Q: A lone arginine stands out among the loops of this site on a bacterial Cu-Zn superoxide dismutase. What are the sequences?

A: The target is MKYAVLGLIASVTATAALAATPTANLQINLKNSTGGSAGTVTLTEAPNGVLLRLEAKGLTPGWHGLHFHEKGDCSAAGFTSAGAHVHGKASVVHGLLNPNGNEAGDLPNLYVAADGTGTAELFSSYTSLSGAGARPALMDTDGSALVIHANPDDHKTQPIGGAGPRVACGVIPKG

The starting 68-residue minibinder is GYEELQEFRSRAGKDGQEIPLEIIQRLQRQFREAKAANPDDPNLRHRIAETLEDLKNYERIALRRMRQ

In silico complex, binder last:
Amino acid sequence: MKYAVLGLIASVTATAALAATPTANLQINLKNSTGGSAGTVTLTEAPNGVLLRLEAKGLTPGWHGLHFHEKGDCSAAGFTSAGAHVHGKASVVHGLLNPNGNEAGDLPNLYVAADGTGTAELFSSYTSLSGAGARPALMDTDGSALVIHANPDDHKTQPIGGAGPRVACGVIPKG
Amino acid sequence: GYEELQEFRSRAGKDGQEIPLEIIQRLQRQFREAKAANPDDPNLRHRIAETLEDLKNYERIALRRMRQ
């Protein structure tokens, strides 16, 4: 009778609503070496990694290496307080193009246009925001940082692909 | 060791102070020695190598300033 129709409708709508689980979304600010803004990054938890939407500004034109760093602290000069790259459990080799590479913080380069802006979407298949899939959590007890370097990462040379000094840093808060 | 790495990384350039060249060069020697003393710790060696890269950048800045 009329309750069988209600049961079917409720089942379909409830299933669709639960299947549309909100994706974790975190917007962070990038700061440059003088403490001013270098743009924003939005990080979204994905089923198999982390999606980044970068909207960088005020950087020198050309390709820039960028990496996740192990500490959510952009306070020291040169952003050294952000620590080393996120390495995973046993990573000792840098590089997306290195056959022995195992550095979880590795990311593709960002291109910055002549006006100093860089807009990109990048994907990290080696990390998570909160530890999903046994990947290193960016929002761990110390947090993490996204760091943009002055030069391109060649994706092979140790320890950082020749990426050079750190020129922008954004804090990913602890969980 | 690792504690010296963390101290350097957390205090470098704080309070607007420039790192004196003598301090940079002393830290470079200490970290080179620590890396050589730890051949069987690849994670520490990699972290030291990253720190030596940073110190190299600070050394270039300090040397440029001394020419002025």

All structures and binding effects here are computed, not measured.

Q: The start is the first baseline, or running best, and has no reliable pose, so its contacts are unknown. Tell me if H46V, in binder helix 3, compromises predicted binding.

A: Yes, predicted binding is compromised. The pose remains uncertain, so contacts offer no explanation.

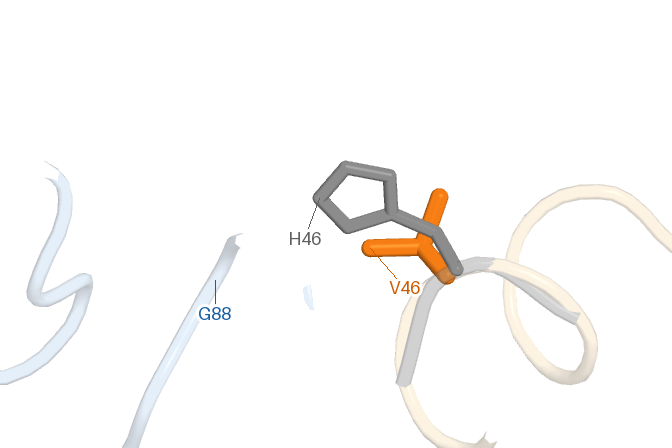
H46V near target G88, with the old binder overlaid on the new pose; old side chains are gray, new ones orange and target residues blue. In every panel, a dashed line is a polar contact in that particular model; the text follows the consensus of the predictions, so the two can differ.

Q: Is E53R+N57M, also in helix 3, deleterious?

A: Yes, it is predicted to be deleterious. Neither version docks convincingly, leaving the cause open.

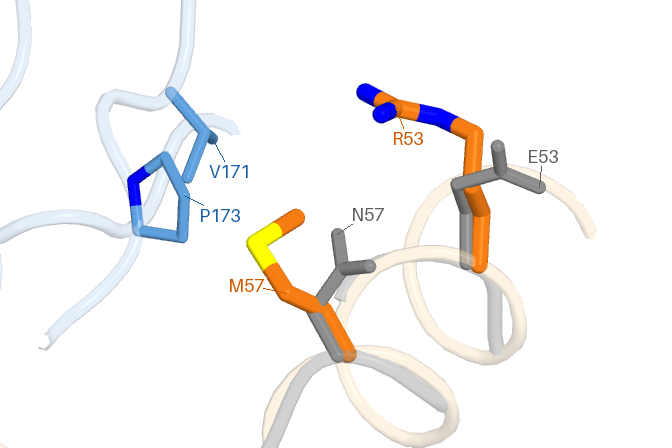
E53R+N57M near target V171 and P173, with the old binder overlaid.

Q: Does P42F+D54T, in the same helix, bind less or more avidly in the model?

A: Less avidly, by prediction, again without a pose to interpret.

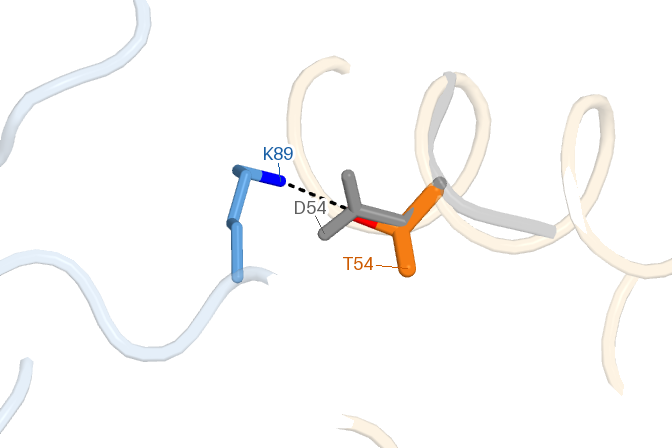
D54T near target K89, with the old binder overlaid.

Q: Tell me if R9L, in helix 1, compromises predicted binding.

A: It doesn't; it strengthens predicted binding and becomes the baseline. A definite pose appears, with L9 against target T80. A compact nonpolar side chain probably suits threonine's methyl group better than a long, charged one.

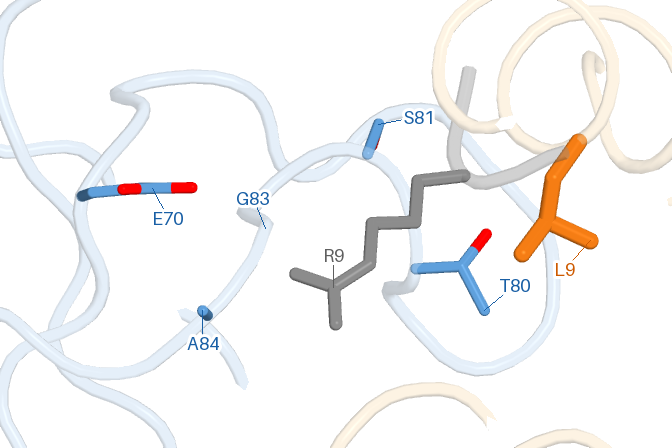
R9L with target T80, S81 and G83.

Q: Binder E50 lies against target A84, H85, P159 and I160, hydrogen-bonds to H87 and the H85 backbone, and sits near the like-charged E103. Binder N57 touches target P165. Is E50F+N57K deleterious?

A: Yes, severely in the prediction, and the pose dissolves. Phenylalanine may be too bulky, or lysine's charge unwelcome; the trial cannot separate them.

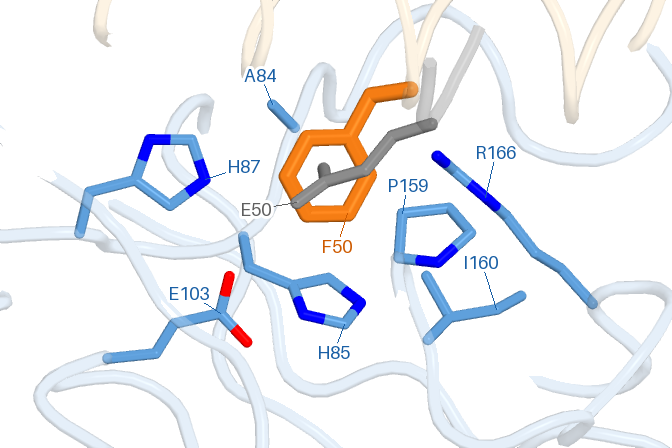
E50F overlaid on the baseline pose, with target A84, H85, P159 and I160.

Q: Binder D54 forms a salt bridge with the target's arginine, R166. Does D54L bind less or more avidly?

A: Far less avidly, the model predicts, with no dependable pose. Leucine is similar in shape but uncharged, so the lost charge pairing is the likely cause.

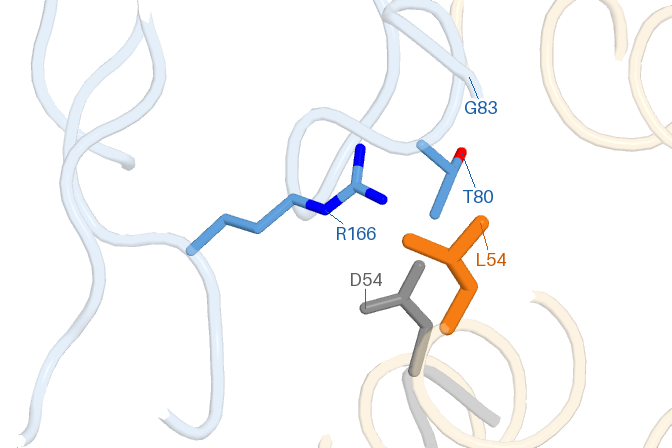
D54L with target T80, G83 and R166.

Q: Binder E53 rests on target I160, which E50 also touches. Tell me if E50K+E53D compromises binding.

A: Yes, predicted binding is badly compromised, and docking becomes uncertain. Lysine might bury a charge near target R166, while the shorter aspartate might fall short of I160.

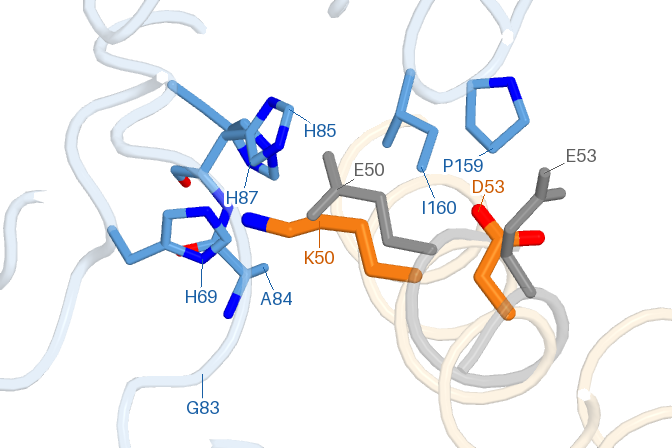
E50K+E53D overlaid on the baseline pose, with target H85, P159 and I160.

Q: Binder Y2 grazes target E70, while R47 forms a salt bridge with it and touches A84 and H87. Binder N43 hydrogen-bonds to target H87 and the K89 and A90 backbone, and touches A90 and V92. Is Y2H+N43K+R47L+E50N deleterious?

A: Yes, strongly so by prediction, leaving no trustworthy pose. Removing R47's charge is one plausible cause among several.

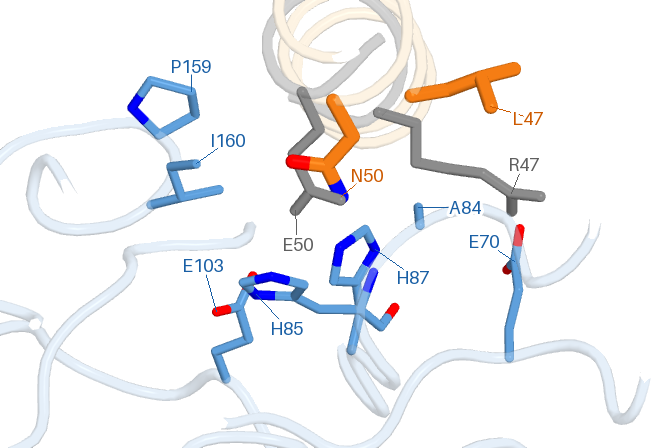
R47L+E50N overlaid on the baseline pose, with target E70, A84 and H87.

Q: N43L+E50M replaces two of those hydrogen-bonding residues. Does it bind less or more avidly?

A: About equally avidly in the model, so the baseline stays. L43 lies against target H87 and V92, M50 keeps E50's packing partners, and binder R47 loses its packing with H87. Nonpolar contact, and relief from target E103's charge, may offset the lost hydrogen bonds.

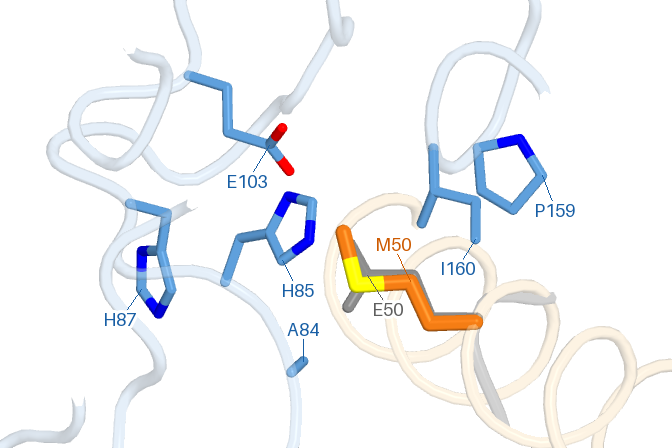
E50M with target A84, H85, P159 and I160.

Q: Binder K14, in helix 1, forms a salt bridge with target D73 and touches and hydrogen-bonds to S75. Tell me if K14H+E53F compromises binding.

A: Yes, predicted binding falls sharply, and the pose is unresolved. Histidine, shorter and mostly neutral, probably pairs poorly with D73, though the ring replacing E53 beside target I160 could also be responsible.

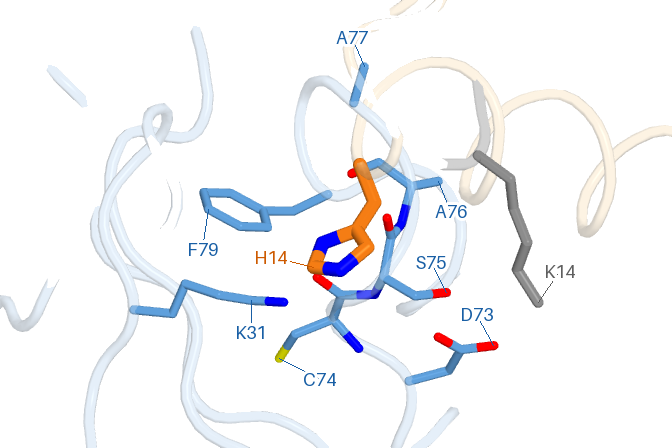
K14H overlaid on the baseline pose, with target D73, S75 and A76.

Q: Is E50I+N57H deleterious, with E50 in its patch beside target E103 and N57 on target P165?

A: No; it is predicted to be highly advantageous and becomes the baseline. I50 nestles against target A84, H85, P159 and I160, and H57 against P165. Binder Q6 and N43 gain hydrogen bonds to the target backbone at T80 and G88, respectively. Isoleucine plausibly fills the patch without repelling E103, and histidine's ring may suit proline, but neither is tested alone.

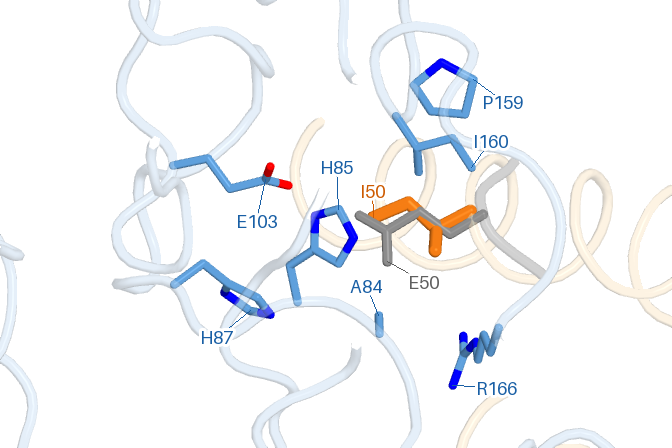
E50I with target A84, H85, E103, P159 and I160.

Q: L9 rests on target T80 and D54 pairs with target R166. Does L9D+D54S bind less or more avidly?

A: Much less avidly, as modelled, with no settled pose. It puts a charge at a nonpolar contact and removes the salt bridge; either could suffice.

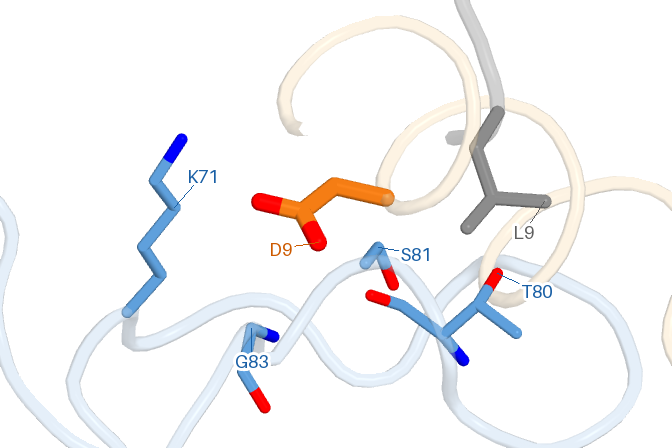
L9D overlaid on the baseline pose, with target K71, T80 and S81.

Q: Binder S10 touches target S81, and K14 now only brushes D73, S75 and A76. Binder G16, in a loop, skims target S75 and A77, while T51 has no stable partner. Tell me if S10A+K14R+G16N+T51Q compromises binding.

A: It doesn't; it strengthens predicted binding, and all four mutations join the baseline. A10 stays on S81, R14 forms a salt bridge with D73 and lies along S75 and A76, and N16 only grazes A77. Q51 reaches target G83 and hydrogen-bonds to R166. Binder Q6 also gains contact with target K71, and L9's backbone bonds to T80. The longer reach of R14 and Q51 may explain the gain, but the credit cannot be divided.

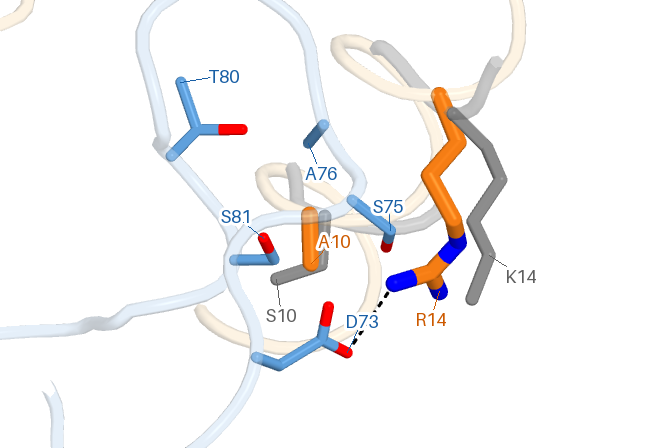
S10A+K14R with target D73, S75, A76 and S81.

Q: Is L9Q+D54Y deleterious, given L9's hold on target T80 and D54's on target R166?

A: Yes, heavily in the prediction, and no clear pose survives. Tyrosine cannot replace the acid's charge, echoing D54L, and glutamine may be too polar at position 9.

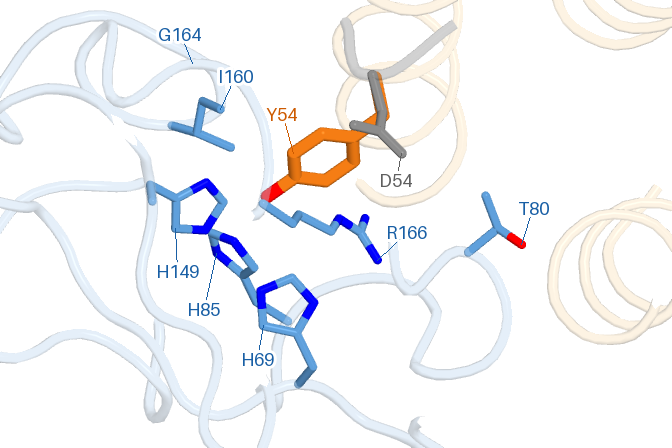
D54Y overlaid on the baseline pose, with target H85, I160 and R166.

Q: Binder N43 now hydrogen-bonds to the backbone of target S91, and D54 still pairs with R166. Does N43A+D54M bind less or more avidly?

A: Far less avidly, by prediction, without a credible pose. Losing the salt bridge could account for that, so alanine's effect is unknown.

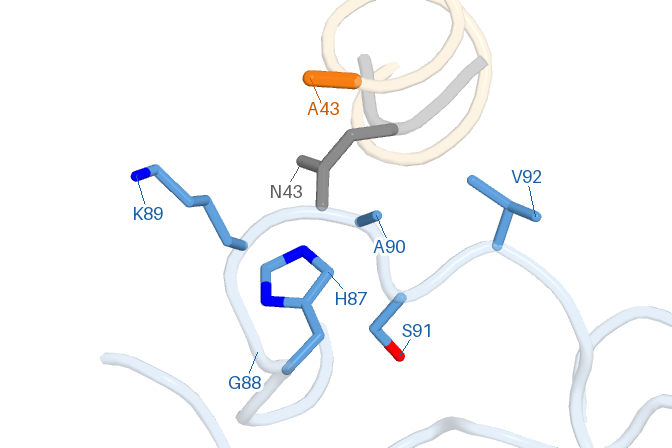
N43A overlaid on the baseline pose, with target H87, S91 and V92.

Q: Tell me if N43L alone, replacing that partner of target S91, compromises binding.

A: No, predicted binding is intact, about level with the baseline, which stays. Leucine settles against target H87 and V92, apparently compensating for the hydrogen bond.

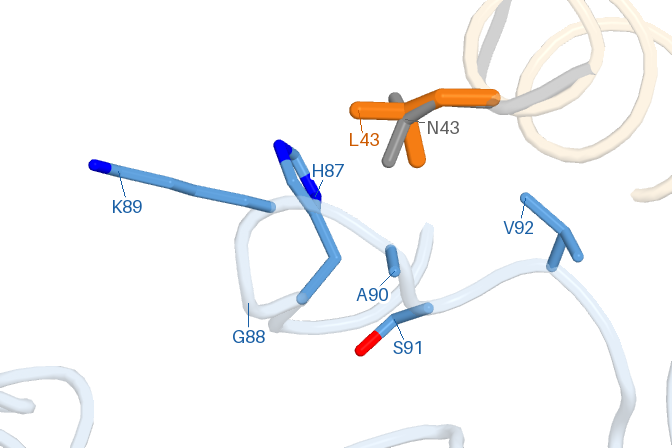
N43L with target H87, S91 and V92.

Q: Besides L9 on target T80, binder G13 makes a backbone hydrogen bond with target A77, and P42 touches V92. Binder H46 lies against target V92 and P159 and hydrogen-bonds to E103 and V92's backbone. Is L9T+G13M+P42F+H46L deleterious?

A: Yes, the predicted loss is large, and the pose is indeterminate. Methionine may crowd the backbone approach, and leucine cannot make H46's hydrogen bonds, but no single cause is established.

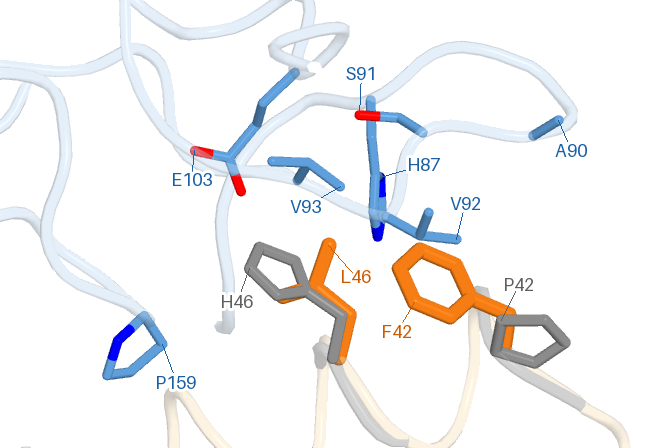
P42F+H46L overlaid on the baseline pose, with target V92, E103 and P159.

Q: Which design is best overall?

A: The one carrying R9L+S10A+K14R+G16N+E50I+T51Q+N57H, with a confidently modelled interface and far better predicted binding than the start.

Its sequence is GYEELQEFLARAGRDNQEIPLEIIQRLQRQFREAKAANPDDPNLRHRIAIQLEDLKHYERIALRRMRQ

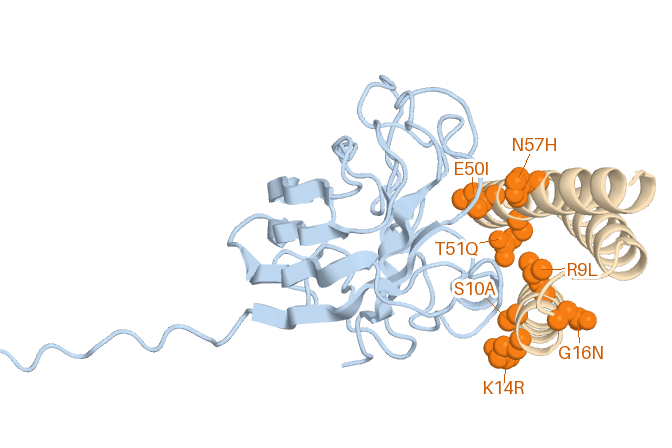
The final complex, with the target pale blue, the binder pale orange and side chains that differ from the start as orange spheres.

Q: What does this target want from a binder?

A: The predictions favor two helices laid across its loops. The clearest single-mutation evidence supports leucine at binder position 9, against target T80, and aspartate at 54, facing target R166. Combined mutations support isoleucine at 50 in the target's A84, H85, P159 and I160 patch, histidine at 57 on P165, glutamine at 51 beside R166, and arginine at 14 opposite D73.

The modelled interface also uses binder R47 against target E70, H46 against V92 and E103, E53 along P159 and I160, and G13 close to A77, though their individual worth is unsettled. Position 43 accepts asparagine or leucine.

Above all, the predictions discourage removing the acid at 54. More tentatively, since those mutations come in groups, they discourage polar or charged residues at 9, and phenylalanine, lysine or asparagine at 50.